# A nanobody on the helix and strands of a Shewanella toxin

This site posed a problem of mixed chemistry: a helix carrying both oily and acidic side chains, beside strands that were mostly hydrophobic but included a polar amide. A binder had to cover the greasy surface without leaving polar groups unpartnered. The target was a RelE/ParE family toxin of a type II toxin-antitoxin system from Shewanella. All structures and binding effects here were computed from modelled interfaces, and none was measured.

Target sequence: MDKYTAMAGPEVASIFEDMILSKGYINTNGMRGYEVEMRLPKDETRLIQHIYIVDDHLLLLVAGYQSSREEQTARNFLDSVQRL

Starting nanobody: QVQLVESGGGPVEAGGSLRLSCAASGRISDDDRMAWFRQAPGKEREFLSVLRWGDGTASIADSVKGRFTMSRDPAKITVYLQMNGLKPEDTAVYYCAAVSLNVDTGYVTYSITTDWGQGTQVTVSS

Modelled complex:
Amino acid sequence: MDKYTAMAGPEVASIFEDMILSKGYINTNGMRGYEVEMRLPKDETRLIQHIYIVDDHLLLLVAGYQSSREEQTARNFLDSVQRL
Amino acid sequence: QVQLVESGGGPVEAGGSLRLSCAASGRISDDDRMAWFRQAPGKEREFLSVLRWGDGTASIADSVKGRFTMSRDPAKITVYLQMNGLKPEDTAVYYCAAVSLNVDTGYVTYSITTDWGQGTQVTVSS
């Protein structure tokens, strides 16, 4: 196995299953990716991670929030990604 | 960085059993995960099991549940994959991984660090 191969989104979700709030494939502006939302231990912070593979490179976007009021702002950021 | 060394692979007849070992050098934090993957030629890497190091709680992928179990020996800094009822389709290189989630609470960001072993070949004859 190529030890430089990054973990795919589904593998991340499997490794940290006990922290996962939601997971699944996504399509953002025509880019196929994977979303993982996690609850961090020891506080109320939630992380939303979007993982894309573009031309054999990992593109990772992360946004965090601590309240449901802040969630939409985090998702607006993540949904702004697009290929130039 | 953690160095990992797998052992215990080899040829085995269908229906047989093997126990794979993965010994770690250095420290493993309580929140780190130890995992087993496998990869057969021409196939994508397959997740098999994960164990949280601090309490030894393990989870097994549905495809091998009931046949494979994962455990640890904290004194030896070692994890095991017990494989029973082996089938020819279990033939693959088996990899151990140490996986850390690094969280910077000041920026609400995180990274994942993965250290892989070299792999050990399991070949199941019919």

Numbering ran sequentially along each chain, without an antibody scheme. At the start, the binder's framework met the target's N-terminal loop and helix, CDR1 and CDR2 touched the helix, and CDR3 reached from helix to strands. Each step mutated the baseline, the best design so far, and was compared with it.

## CDR3 and neighbouring CDR1

The first step, V to L at position 108, left predicted affinity about the same. Valine had rested on the target's G64, whereas leucine only grazed V62, and the binder's V99 lost contact with target M7. The mutation was not kept.

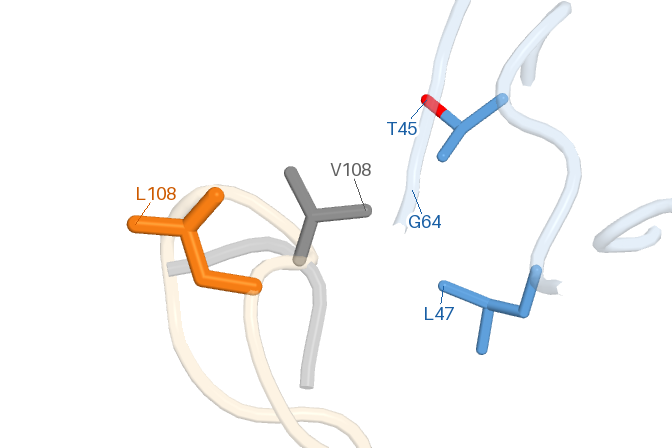
V to L at position 108 near target T45, L47 and G64, with the old side chain gray, the new one orange and target residues blue, as in all close-ups. Here and below, any dashes link polar atoms that lie close in one sampled model; the text goes by what most predictions agree on, which may be fewer bonds.

Next came A to L at position 35, V to D at 99, L to Y at 101 and Y to R at 110, and predicted affinity fell sharply. No reliable pose emerged. V99 had lain against the target's M7, I15 and F16, and Y110 against L47 and V62, so placing charges on these oily patches may have been costly.

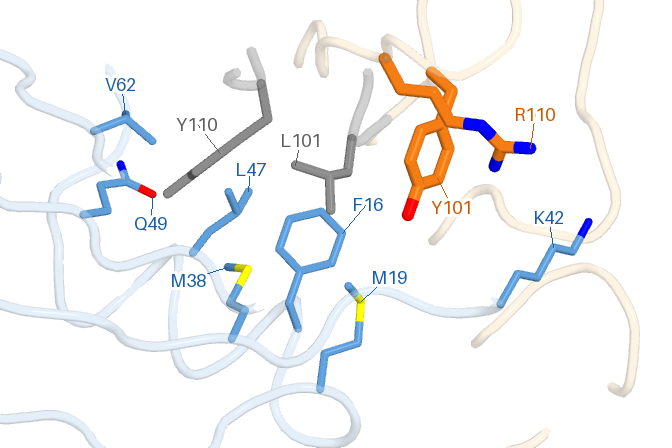
Y to R at 110 and L to Y at 101, overlaid on the baseline pose near target F16, L47 and V62.

A variant with V to T at position 99, L to V at 101, Y to S at 110 and I to R at 112 ranked far lower. It could not be placed with confidence. The original residues at 99, 101 and 112 had all touched the target's F16, suggesting that too much of its hydrophobic cover was disturbed.

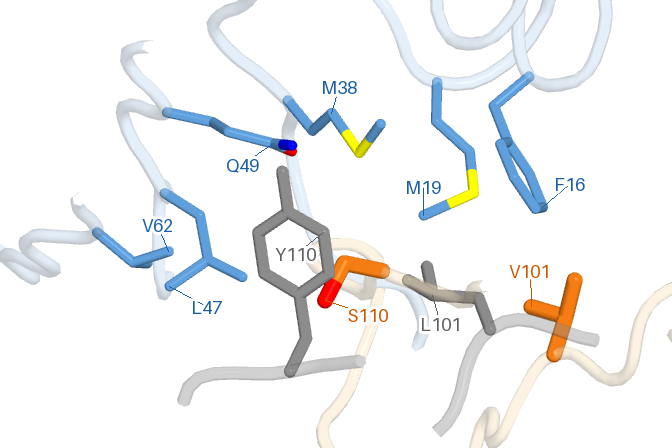
Y to S at 110 and L to V at 101, overlaid on the baseline pose near target F16, L47 and V62.

A to G at position 35 made little difference to the ranking and was dropped. Alanine had only brushed the target's I15 and glycine made no lasting contact, so the methyl group apparently contributed little.

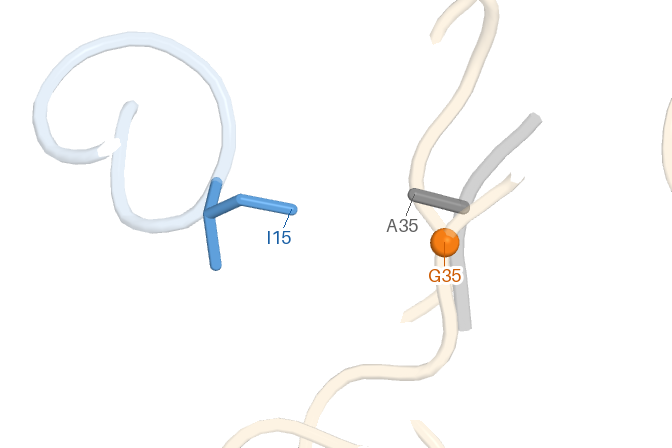
A to G at position 35 beside target I15.

With L to K at position 101, V to S at 103, Y to Q at 110 and I to F at 112, the nanobody was expected to be a much weaker binder. Its pose was unresolved. Polar groups replaced side chains that had met the target's F16, L40, L47 and V62, a plausible cost that could not be assigned to one mutation.

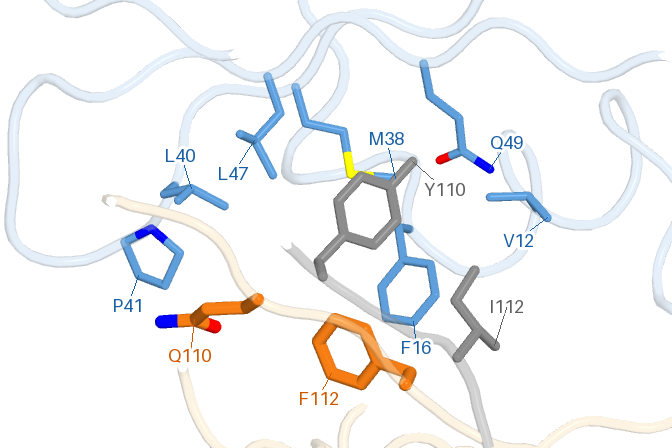
Y to Q at 110 and I to F at 112, overlaid on the baseline pose near target V12, F16 and L47.

Combining L to V at position 101, V to I at 103, Y to T at 110 and I to V at 112 lowered predicted affinity. V101 still met the target's F16, and I103 settled against L40. However, T110 kept target L47 without reaching V62, and V112 kept F16 without V12. The shorter side chains probably filled the site less well.

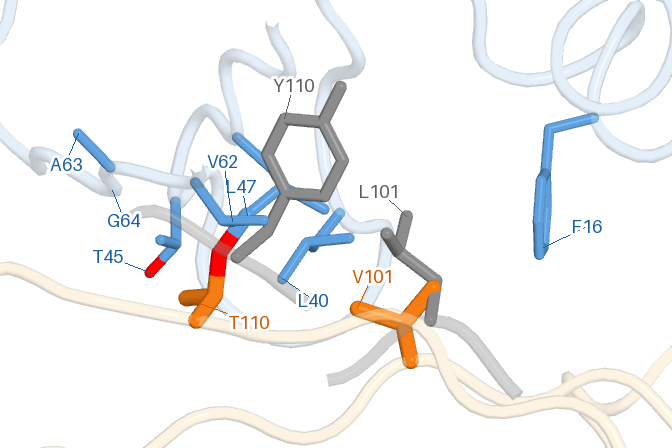
Y to T at 110 and L to V at 101 near target F16, L47 and V62, with the old binder overlaid on the new pose.

## The rim of the interface

The ranking held roughly level after S to D at position 29, N to D at 102, V to L at 108 and T to V at 114. Positions 29 and 102 stayed clear of the target. L108 touched the target's G64 and Q66 and made a backbone hydrogen bond to G64, while V114 lay more firmly on M7. The binder's Y110 gained target M38, and its R45 lost M1. The added contacts brought no clear benefit, and the baseline stood.

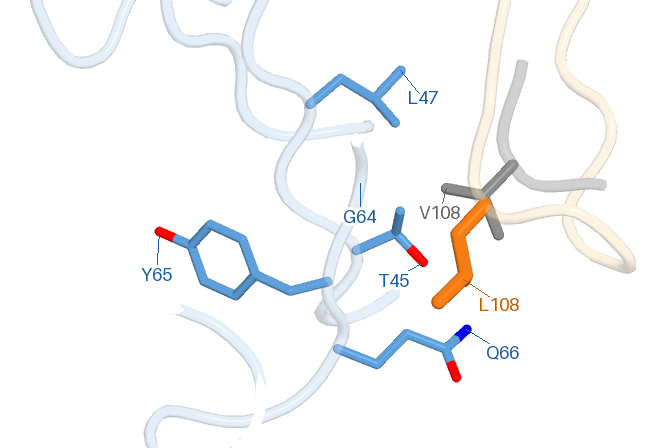
V to L at position 108 near target G64, Y65 and Q66.

S to T at position 100 also left predicted affinity essentially unchanged and was not retained. Neither residue made steady contact with the target, which probably explained the indifference.

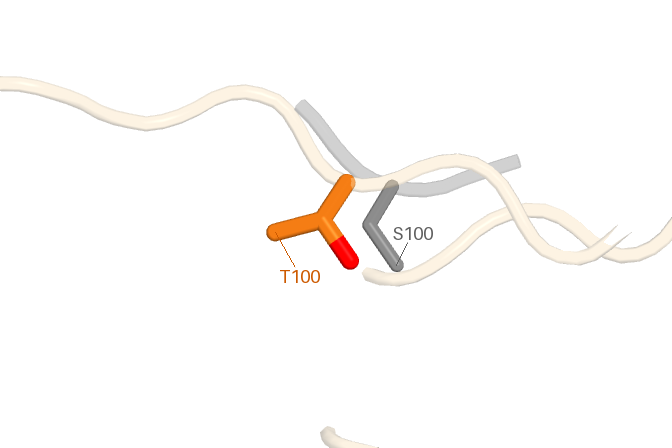
S to T at position 100, with no target residue close enough to draw.

## The loops around the target's helix

R to Y at position 33 made predicted affinity drop steeply. Arginine had laid its chain along the target's I15 and F16 and formed a salt bridge with D18. Tyrosine, which offered hydrophobic surface but no positive charge, gave no dependable pose.

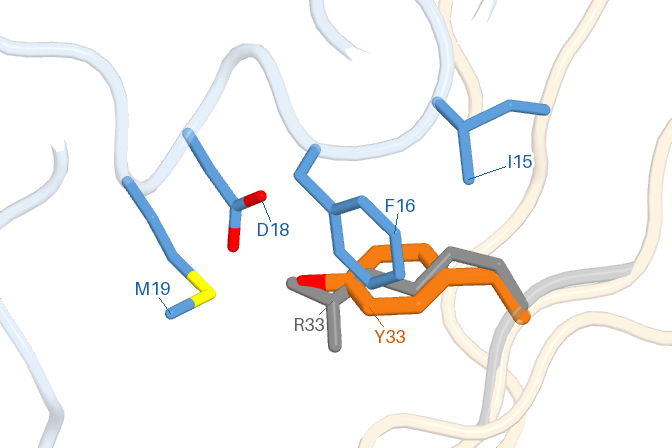
R to Y at 33, overlaid on the baseline pose near target I15, F16 and D18.

The step with V to Y at position 50, V to W at 99, V to T at 108 and Y to T at 110 ranked far lower, with no trustworthy placement. The valines at 50 and 99 had both touched the target's I15, so large rings may have crowded the helix. Contacts with the target's strands could also have suffered.

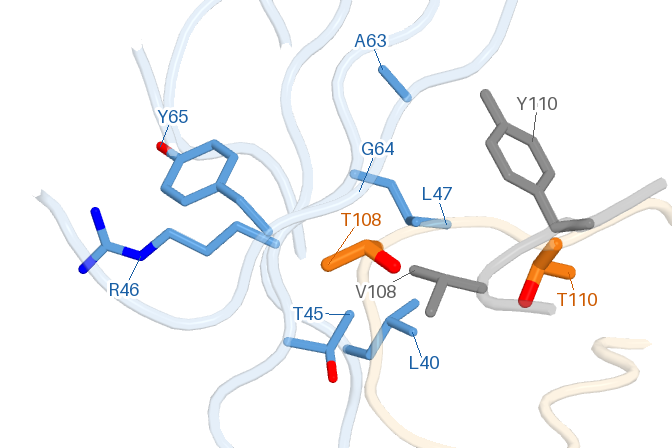
Y to T at 110 and V to T at 108, overlaid on the baseline pose near target L47 and G64.

On its own, L to Y at position 101 ranked about level with the baseline, which was kept. Tyrosine preserved the contact with the target's F16 and added L40, while the binder's R45 lost target M1. The position evidently had room for a ring.

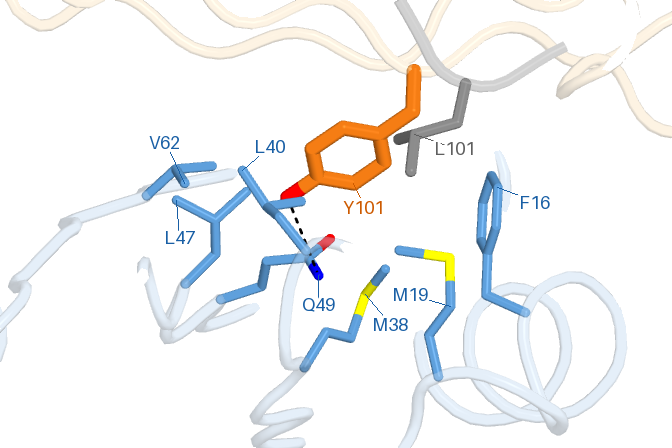
L to Y at position 101 near target F16, M19 and L40.

Predicted affinity fell a long way with R to G at position 33, V to W at 50, Y to T at 110 and I to L at 112. The pose became uncertain. Glycine could not pair with the target's D18, and tryptophan may have been too bulky beside I15.

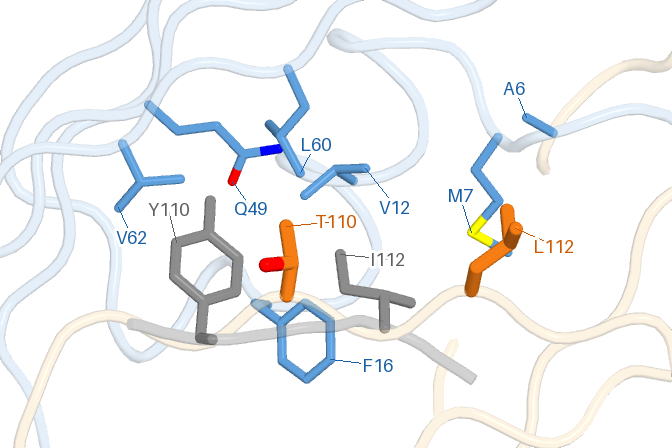
Y to T at 110 and I to L at 112, overlaid on the baseline pose near target V12, F16 and V62.

S to L at position 59, L to Y at 101, V to D at 108 and Y to R at 110 produced a far weaker predicted binder without a settled pose. S59 had only skimmed the target's E17, and Y101 had been tolerated alone. Suspicion therefore fell mainly on the new charges near target G64, L47 and V62.

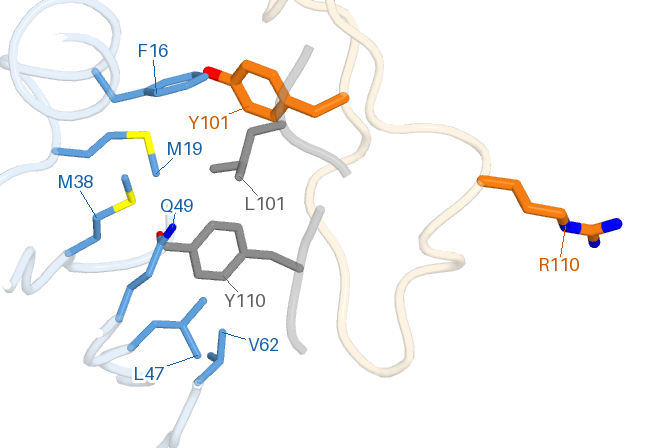
Y to R at 110 and L to Y at 101, overlaid on the baseline pose near target F16, L47 and V62.

Another variant carried R to G at position 33, S to N at 100, L to I at 101 and Y to G at 110, and it ranked much lower. No convincing complex was modelled. The glycines removed side chains that had met the target's helix and strands, and may also have loosened the loops.

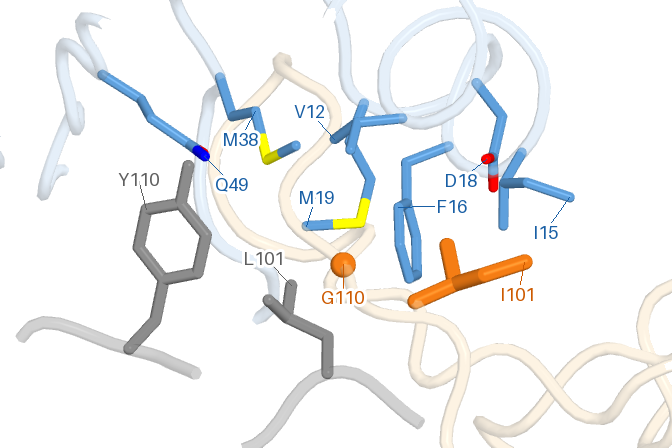
Y to G at 110 and L to I at 101, overlaid on the baseline pose near target F16, M38 and Q49.

R to S at position 33 sent predicted affinity far down and left the pose undefined. With small serine faring like large tyrosine, the likely cause was the loss of arginine's reach and charge at the target's D18.

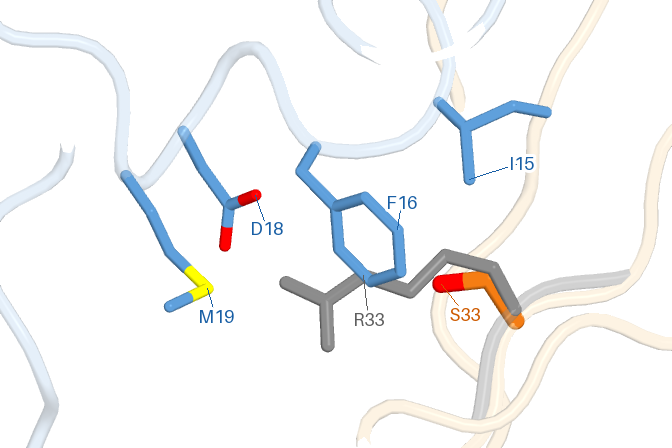
R to S at 33, overlaid on the baseline pose near target I15, F16 and D18.

R to K at position 33, L to Y at 101, V to E at 103 and V to L at 108 together ranked far lower, again without a reliable pose. Y101 and L108 had each been neutral alone. Lysine may have been a poor substitute at the target's D18, or glutamate may have been unsuited to the area around L40.

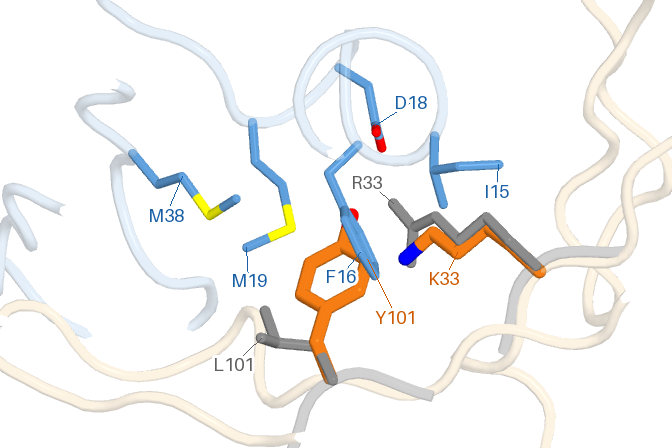
R to K at 33 and L to Y at 101, overlaid on the baseline pose near target F16, D18 and M19.

## CDR3 along the target's strands

With G to R at position 106, Y to N at 110, I to Y at 112 and T to W at 114, predicted affinity rose. N110 gave up the target's L47, kept V62 and hydrogen-bonded to Q49. Y112 retained target V12 and F16, added L60 and also bonded to Q49. Where threonine had grazed target M7, W114 covered A6, M7 and L58. Position 106 still made no steady contact. The binder's V103 picked up target L47, and its F47 lost I15.

Partnering the amide while covering more oily surface probably helped, although no mutation was tested alone. All four entered the new baseline.

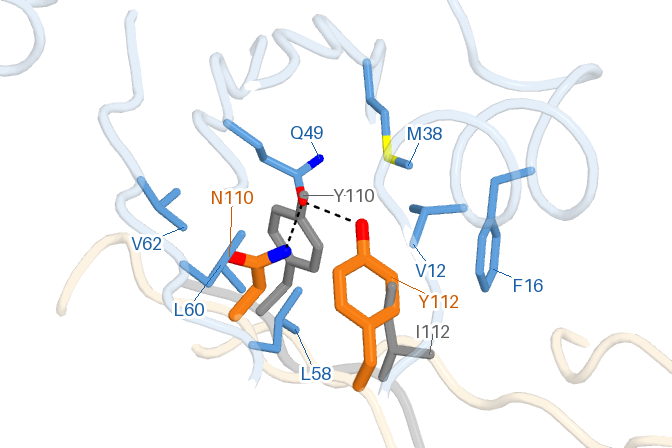
Y to N at 110 and I to Y at 112 near target V12, F16, Q49, L60 and V62.

On that background, V to H at position 108 ranked higher and was carried forward. Histidine kept valine's contact with the target's G64 and extended to Q66. Its polar ring may have suited this edge, since leucine had once reached the same residues, among other mutations, without a gain.

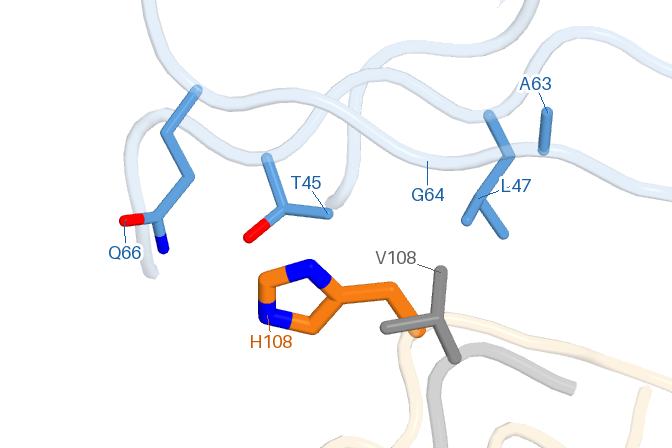
V to H at position 108 near target A63, G64 and Q66.

## What the target wanted

The best design carried R106, H108, N110, Y112 and W114. It was expected to be a far stronger binder than the start, with a moderately confident modelled interface.

Final sequence: QVQLVESGGGPVEAGGSLRLSCAASGRISDDDRMAWFRQAPGKEREFLSVLRWGDGTASIADSVKGRFTMSRDPAKITVYLQMNGLKPEDTAVYYCAAVSLNVDTRYHTNSYTWDWGQGTQVTVSS

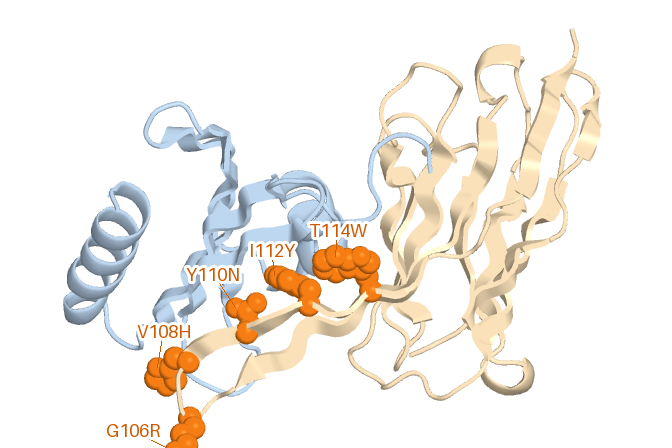
The final complex, with the target pale blue, the binder pale orange and side chains differing from the start as orange spheres.

At the helix, the predictions favored arginine at binder position 33, paired with the target's D18. Hydrophobic F37, V50, V99 and L101 covered the area around target I15 and F16. The framework's R45 and E44 formed salt bridges with target E11 and K3, while Y95 and W116 lay on M1, though these framework positions were never varied.

Along the strands, the predictions favored a combination: a small amide at binder position 110 and a hydrogen-bonding aromatic at 112, both engaging the target's Q49, with a large ring at 114 over M7 and L58. Histidine suited position 108. The predictions argued against replacing R33 and, less certainly because the mutations came in groups, against bulky rings at 50 and 99, charges on the hydrophobic patches, and shrinking several CDR3 contact residues at once.